The target was a HEPN domain-containing protein from Alphaproteobacteria, possibly a single domain of it, and the starting design was a 93-residue minibinder. All structures and binding outcomes here were estimated by computation, and none was measured.

Target sequence: MVAVADEYRLSASLLLRNGRPREPRSRAPFRMVAIHAVELYLNAFLLHSGHAAGQVRGLQHNLAARADLACEFGLSLRKRTREHLHAMARSREFLITRYVPSGTSLSEINRLQATLAEVAQKVSAAI

Starting design: NKEESILELALKVAAATVLAALVASKEGTKKIRKKLKAFMMGDPPDEELYEILKEKLRKIIENPENYSELMVERAKDLLKFAEEGQEEWRKKN

Co-folded model of the target and the binder:
Amino acid sequence: MVAVADEYRLSASLLLRNGRPREPRSRAPFRMVAIHAVELYLNAFLLHSGHAAGQVRGLQHNLAARADLACEFGLSLRKRTREHLHAMARSREFLITRYVPSGTSLSEINRLQATLAEVAQKVSAAI
Amino acid sequence: NKEESILELALKVAAATVLAALVASKEGTKKIRKKLKAFMMGDPPDEELYEILKEKLRKIIENPENYSELMVERAKDLLKFAEEGQEEWRKKN
Repeated sequence: MVAVADEYRLSASLLLRNGRPREPRSRAPFRMVAIHAVELYLNAFLLHSGHAAGQVRGLQHNLAARADLACEFGLSLRKRTREHLHAMARSREFLITRYVPSGTSLSEINRLQATLAEVAQKVSAAI
Repeated sequence: NKEESILELALKVAAATVLAALVASKEGTKKIRKKLKAFMMGDPPDEELYEILKEKLRKIIENPENYSELMVERAKDLLKFAEEGQEEWRKKN
């Protein structure tokens, strides 16, 4: 499970390098793949901690619920990382806006990179 | 024009999604991967690109146990954009 998440994380890195600095929308591919990788890491942790695959799938697209459950079962995420996962879960109203965010700032990209890196490191260490 | 349409950007997101999935599953020929990458870098779309996108997005949708739920839901929306894009492309070519 983590090996597949690692491949998506590597792909996200490459996509970010191919983004164009003055075109915020050019980072939409990075966001899609990076968020997918984060979810896969959280799923891997939940499965490893004993949750059934059906239970994990029952959380749907809720990164906040996944993060909260993972932390309940021992995943040690920083407060700002948990807050970021909750913020991303709240912004589900329009699918295309998640992939085509107008005005995506460099600080938002950096936050996602940090969140993905932390989740990847801590999940990999715990399993 | 100066700004990509929502359709054009969705197609680039679709190409990135498909490419990442192919790499992660160790599937897809070098030709297919190169074509997806070239489109993301600015090459114009063609019939073959649209067929690749539709086929690979359908496989994600049809095999949901192999992907995050986010990926599956996004693949459904991206498939609609790929179908729309192909229809628009055919009208012009």

The binder's helix 1 lay along the target's helices, with Leu9 against target Arg25 and Val100, Val13 against target Ala28, Pro29 and Met32, and Ala20 against target Tyr8 and Val33. On binder helix 4, Glu69 reached target Arg57 and Arg66, while Met71 rested on target Tyr8 and His36. Each round modified the parent sequence, the best design up to that point.

## Round 1: L9R/A20Q

In the computational screen, L9R/A20Q was predicted to weaken binding sharply. Both substitutions put long polar side chains at nonpolar contacts on helix 1, and the new arginine risked repulsion from target Arg25. No reliable pose emerged, and their effects could not be separated.

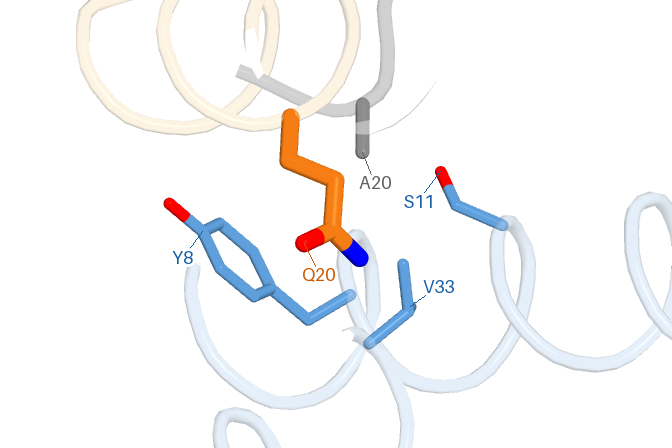
A20Q beside target Tyr8, Ser11 and Val33, with the old side chain gray, the new one orange and target residues blue. The close-ups each come from a single predicted structure, whose polar contacts are dashed; a bond that most other predictions lack is treated as absent in the text.

## Round 2: A20V

Following A20V, the binder was expected to bind about as tightly as the parent sequence. The pose shifted, and valine kept target Tyr8 while trading Val33 for Glu7. A slightly larger nonpolar group apparently fitted, without earning its substitution a place.

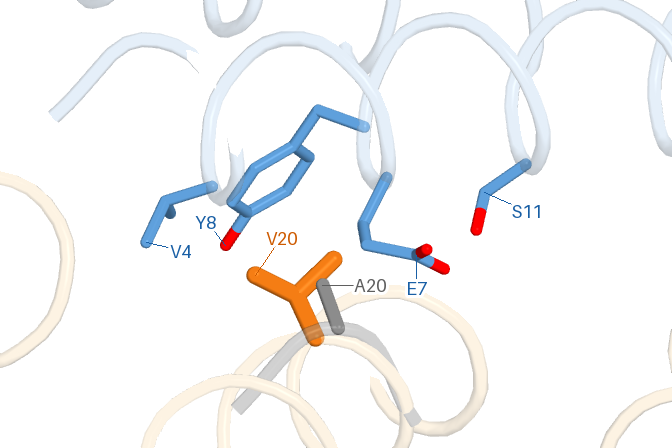
A20V with target Val4, Glu7, Tyr8 and Ser11, the old binder overlaid on the new pose.

## Round 3: D77K

The D77K variant was predicted to associate less readily. Asp77, on binder helix 4, had made no stable target contact, and the lysine variant could not be placed with confidence. The contacts did not explain the cost of this charge reversal.

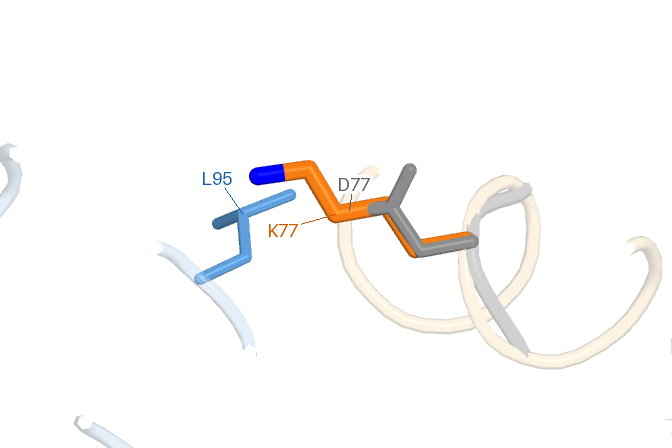
D77K near target Leu95, the variant overlaid on the earlier pose.

## Round 4: A21T

The A21T variant roughly kept its predicted affinity. Ala21 on helix 1 had only grazed target Tyr8, and threonine found no lasting partner. The pose moved, with binder Leu9 exchanging target Arg25 and Val100 for Pro29 and Tyr99. The parent sequence stayed.

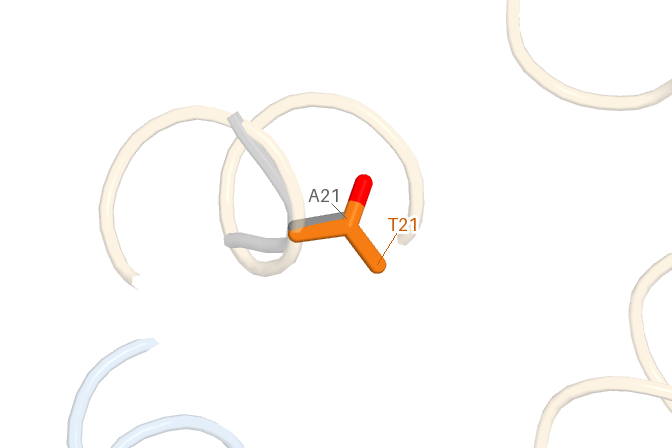
A21T with the old binder overlaid on the new pose and no target residue near enough to draw.

## Round 5: S5E/E69D

S5E/E69D was predicted to strengthen binding greatly. On helix 1, Glu5 formed a salt bridge with target Arg25, where serine had been idle. The shorter Asp69 kept the salt bridge to target Arg66 and added one to Arg57, despite lying near target Glu39. Pairing acids with arginines plausibly helped, though neither substitution was tested alone. Both entered the parent sequence.

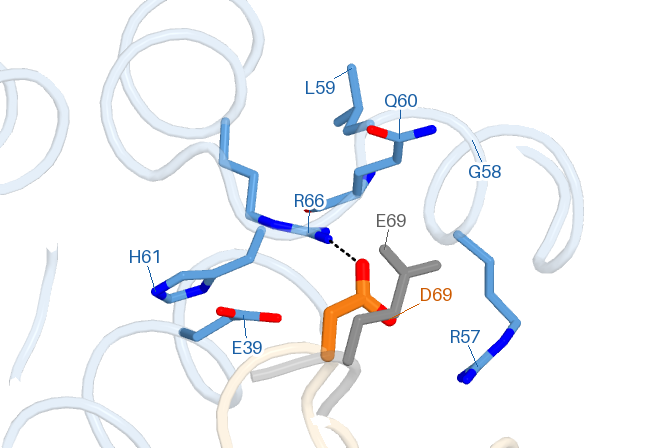
E69D among target Glu39, Arg57, Gln60, His61 and Arg66.

## Round 6: M40W/D69K

After M40W/D69K, the binder was expected to bind far less tightly, and no dependable pose was found. Lysine put a positive charge where Asp69 had paired with target Arg57 and Arg66. Tryptophan added bulk on helix 2, where Met40 had brushed target Leu15. Either could have been responsible.

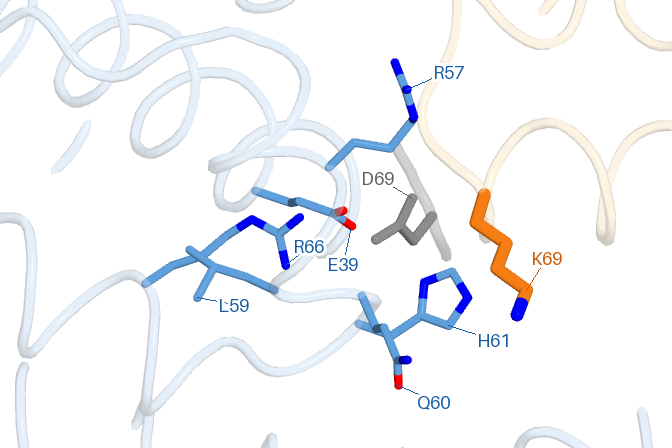
D69K with target Glu39, Arg57, His61 and Arg66.

## Round 7: A20N

The A20N variant was predicted to associate much less readily. Asparagine lay against target Glu7 and Tyr8 in a shifted pose and hydrogen-bonded to the Tyr8 backbone. Since valine had been tolerated with the same neighbors, the likelier problem was polarity: one hydrogen bond may not repay stripping water from an amide.

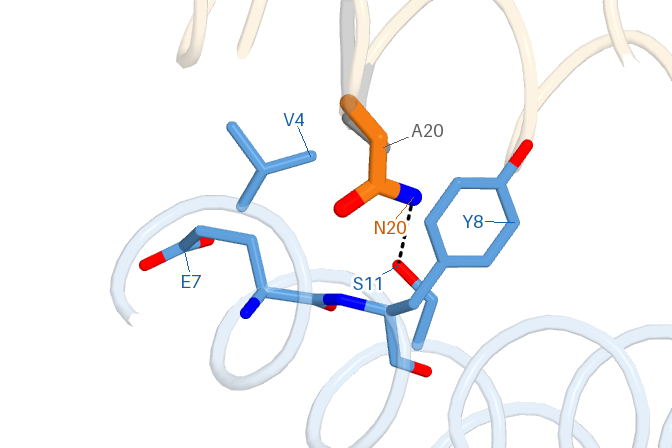
A20N with target Val4, Glu7, Tyr8 and Ser11, the old binder overlaid on the new pose.

## Round 8: L9M

The L9M variant lost a great deal of predicted affinity. Leucine had touched target Arg25 and Pro101, whereas methionine touched Arg25, Ala28 and Val100. Binder Met71 also left target Met32. These modest changes hardly accounted for the loss, though branched leucine may suit the site better than a flexible chain.

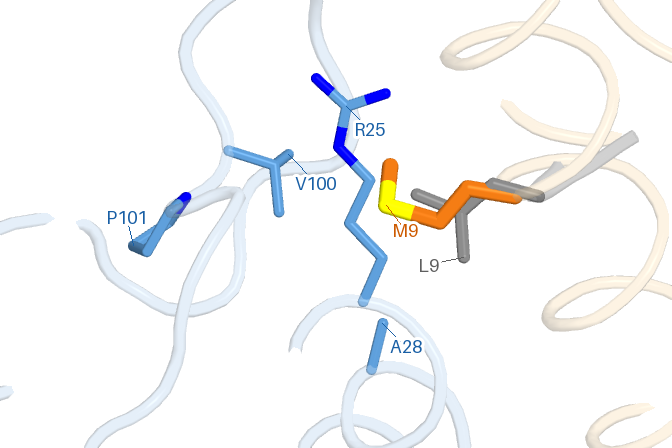
L9M with target Arg25, Ala28, Val100 and Pro101.

## Round 9: D77E

D77E was predicted to weaken binding severely. Aspartate had just skimmed target Leu95, while the longer glutamate reached target Ile96 and hydrogen-bonded to its backbone. Binder Met71 again lost target Met32. The new contacts looked favorable and left the outcome unexplained.

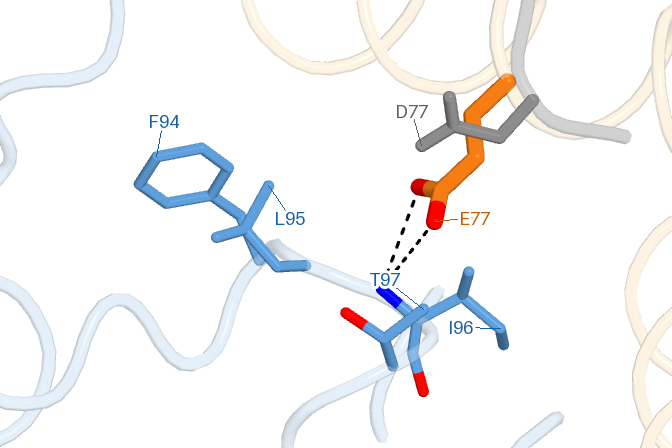
D77E beside target Phe94, Leu95, Ile96 and Thr97.

## Round 10: M71E

With M71E, the binder was expected to bind more tightly. Methionine had rested on target Tyr8, Met32 and His36, whereas glutamate hydrogen-bonded to Tyr8. The binder settled into a new pose, in which its Glu8 formed a salt bridge with target Arg20 and its Leu9 moved onto target Ala28. The benefit may have come from this repositioning as much as from the hydrogen bond. M71E joined the parent sequence.

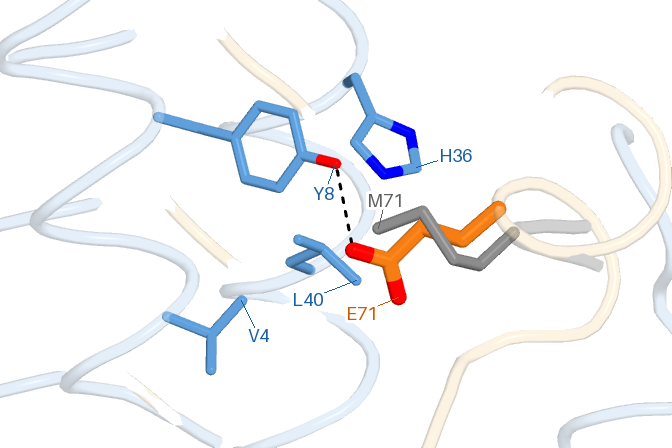
M71E with target Val4, Tyr8, His36 and Leu40, the old binder overlaid on the new pose.

## Round 11: T17I

The T17I variant was predicted to associate less readily. On helix 1, isoleucine pressed against target Tyr8, which threonine had scarcely reached. Binder Leu9, however, moved from target Ala28 and Met32 to Arg25 and Ser26. The added bulk may have disturbed the seating of the helix.

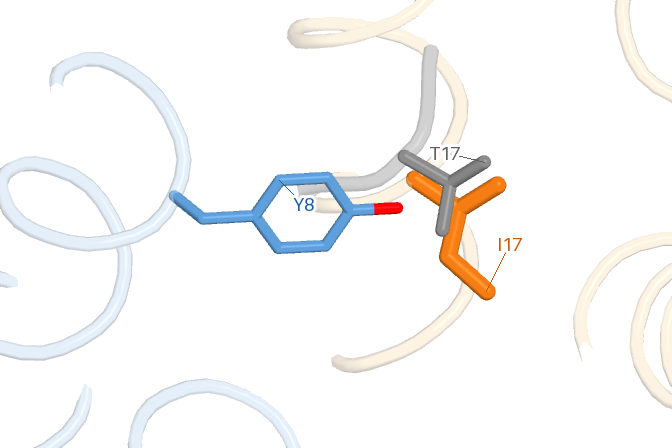
T17I next to target Tyr8.

## Round 12: E73D

The E73D variant's predicted affinity was essentially unchanged. Shortening this helix 4 side chain removed its hydrogen bond to target His61, while binder Lys2 and Ile6 picked up target Val100. That bond was apparently dispensable or compensated for, and Glu73 was retained.

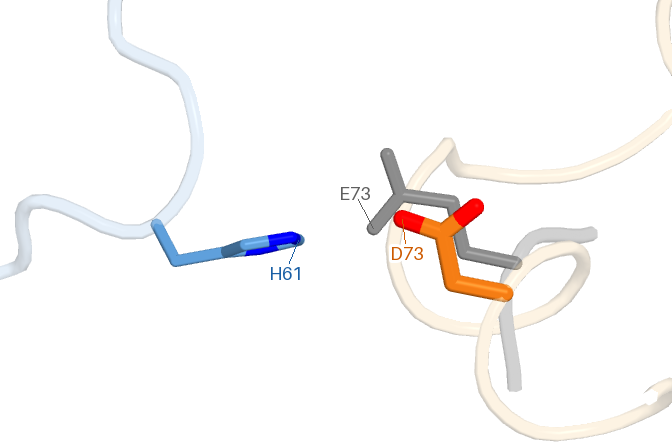
E73D next to target His61.

## Round 13: E71K

E71K was predicted to weaken binding. Lysine gave up the hydrogen bond to target Tyr8 and lay against target His61, close to the like charge of Arg66. Binder Asp69 also lost its packing on target Arg57. A positive charge seemed poorly suited to this basic neighborhood.

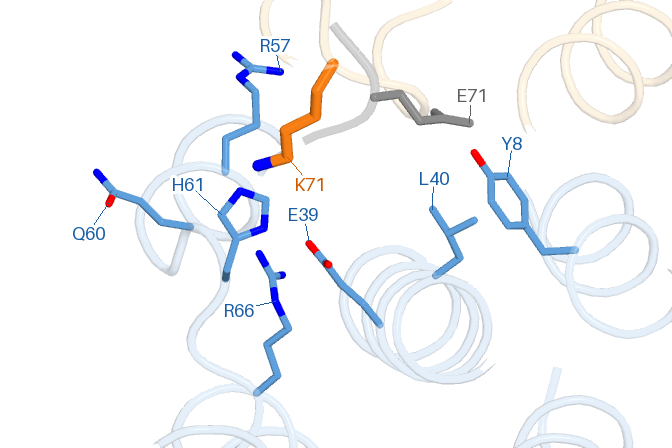
E71K among target Tyr8, Glu39, Arg57, His61 and Arg66.

## Round 14: E5R/R74H

Following E5R/R74H, the binder was expected to bind less tightly. Arg5 replaced the salt bridge to target Arg25 with a like-charge encounter. On helix 4, Arg74 had touched target Met32, whereas histidine reached target His36 and Leu95 and hydrogen-bonded to the backbone of Phe94 and Ile96. Repulsion may have outweighed those additions, but the pair was not separated.

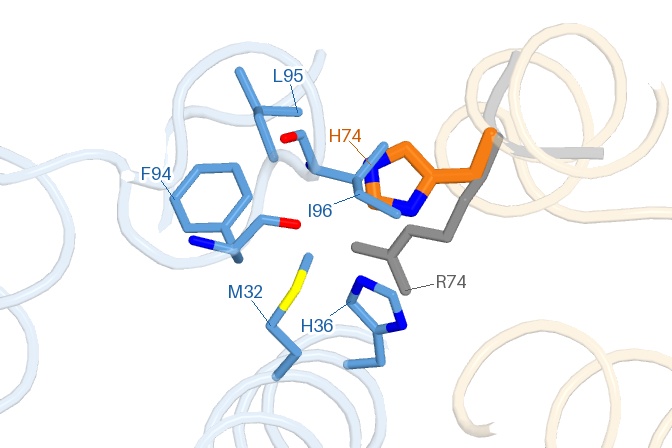
R74H with target Met32, His36, Phe94, Leu95 and Ile96.

## Round 15: E8F/R74A

The E8F/R74A variant was predicted to associate less readily. Binder position 8 lost its salt bridge to target Arg20, and position 74 lost its contact with target Met32. Neither new side chain found a steady partner, so either loss could have mattered.

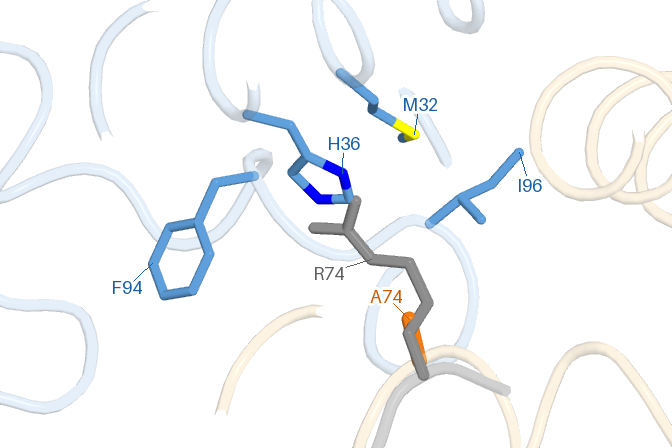
R74A with target Met32, His36, Phe94 and Ile96.

## Round 16: D77E

The D77E variant, now made with Glu71 present, gained predicted affinity. Aspartate had only rested on target Thr97. Glutamate also reached target Leu95 and hydrogen-bonded to Thr97 and the backbone of Ile96 and Thr97. Binder Arg74 gained a hydrogen bond to target His36 and, with Glu71, met target Phe94.

The parent sequence differed from that of round 9 only by M71E, whose altered pose probably let the longer acid engage this loop productively. D77E was carried forward.

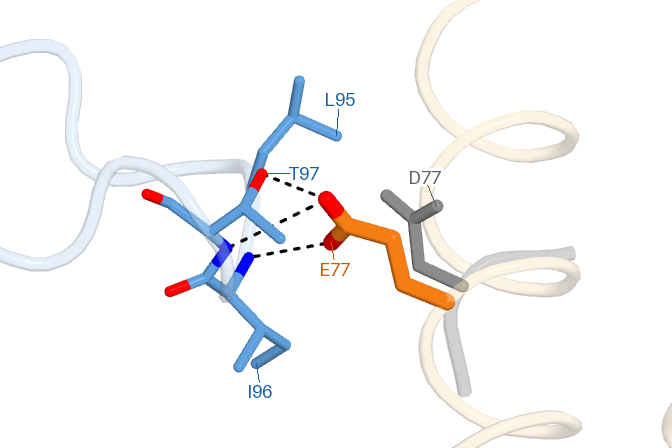
D77E beside target Leu95, Ile96 and Thr97.

## Round 17: E5V/N66F

E5V/N66F was predicted to leave binding about the same. Valine kept the contact with target Arg25 without the salt bridge, and Phe66, replacing an unengaged asparagine in a binder loop, just grazed target Arg57. Unless the two offset each other, that salt bridge was not essential here. Neither was adopted.

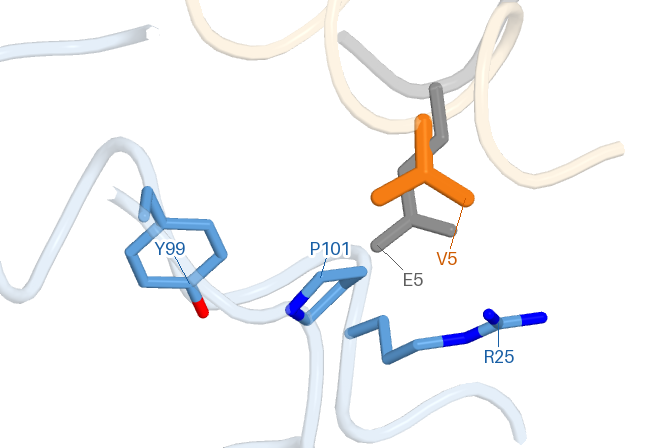
E5V with target Arg25, Tyr99 and Pro101.

## Round 18: E73P

After E73P, the binder was expected to bind less tightly. Position 73 lost target Leu95, binder Glu71 and Arg74 lost target Phe94, and Arg74 lost its hydrogen bond to target His36. Since aspartate had been tolerated earlier, proline probably acted by distorting helix 4, as it lacks the backbone NH that helices use.

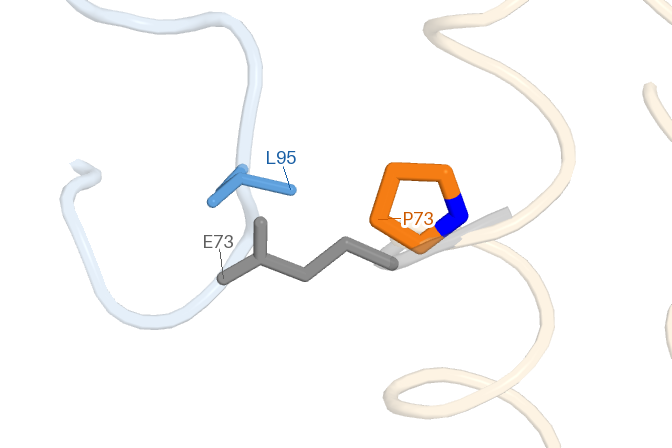
E73P next to target Leu95.

## Round 19: T17I/L70W

The T17I/L70W variant was predicted to associate about as readily as the parent sequence. Ile17 again met target Tyr8, and binder Leu9 again left target Ala28 and Met32. On helix 4, tryptophan kept target His61 but traded Leu70's contacts with Gln60, Phe94 and Leu95 for Met32 and His36. It may have offset a cost from Ile17, although the background had changed since round 11. The pair was not kept.

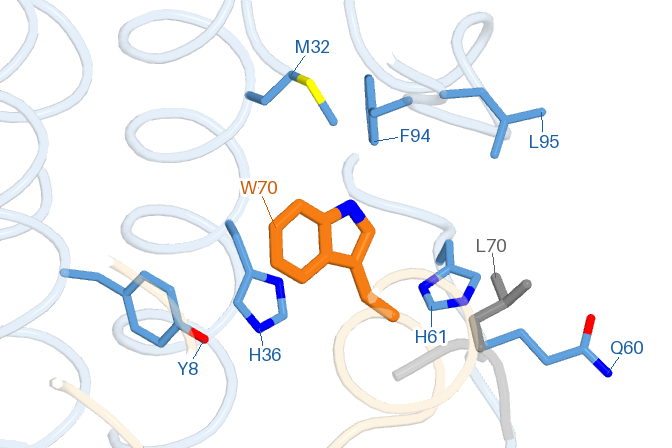
L70W among target Tyr8, Met32, His36, His61, Phe94 and Leu95.

## Final design

The best design was S5E/E69D/M71E/D77E, from round 16. It had a confidently modelled interface and was predicted to bind far better than the start.

Final sequence: NKEEEILELALKVAAATVLAALVASKEGTKKIRKKLKAFMMGDPPDEELYEILKEKLRKIIENPENYSDLEVERAKELLKFAEEGQEEWRKKN

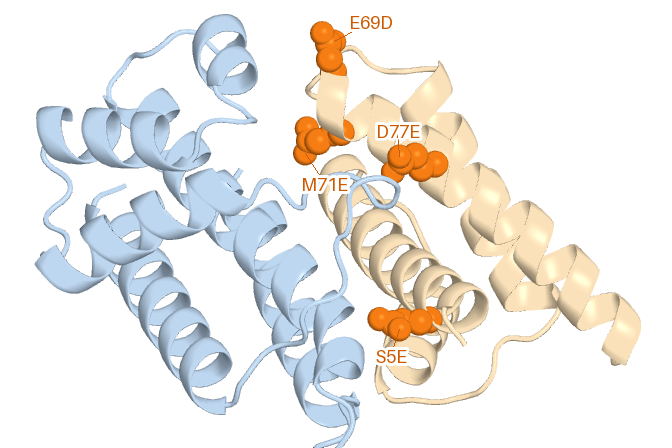
The whole final complex, with the target pale blue, the binder pale orange and the side chains changed from the start as orange spheres.

## What the target wanted

On binder helix 1, the predictions favored leucine at position 9, which with Val13 covered the nonpolar surface around target Met32 and Ile96, and a small nonpolar residue at position 20 against target Tyr8. Glu5 and Glu8 faced target Arg25 and Arg20, though neither was shown to be required. Met40 and Met41 on helix 2 added nonpolar contact with target Leu14.

On an unbroken helix 4, the predictions favored glutamate at position 71, finally beside target His36 and Phe94, and, with that in place, glutamate at 77 to hydrogen-bond to the target's Ile96–Thr97 backbone. Leu70 and Arg74 filled out this patch. Asp69 arrived in a favorable pair but was not among the final contacts.

The predictions argued against lysine at 71 or 77, methionine at 9, asparagine at 20, isoleucine alone at 17 and proline at 73. Positive charges facing target arginines from positions 5, 9 and 69 also fared poorly, although always in paired substitutions. Added contacts did not guarantee better predicted binding, and the value of a substitution could reverse once the pose had moved.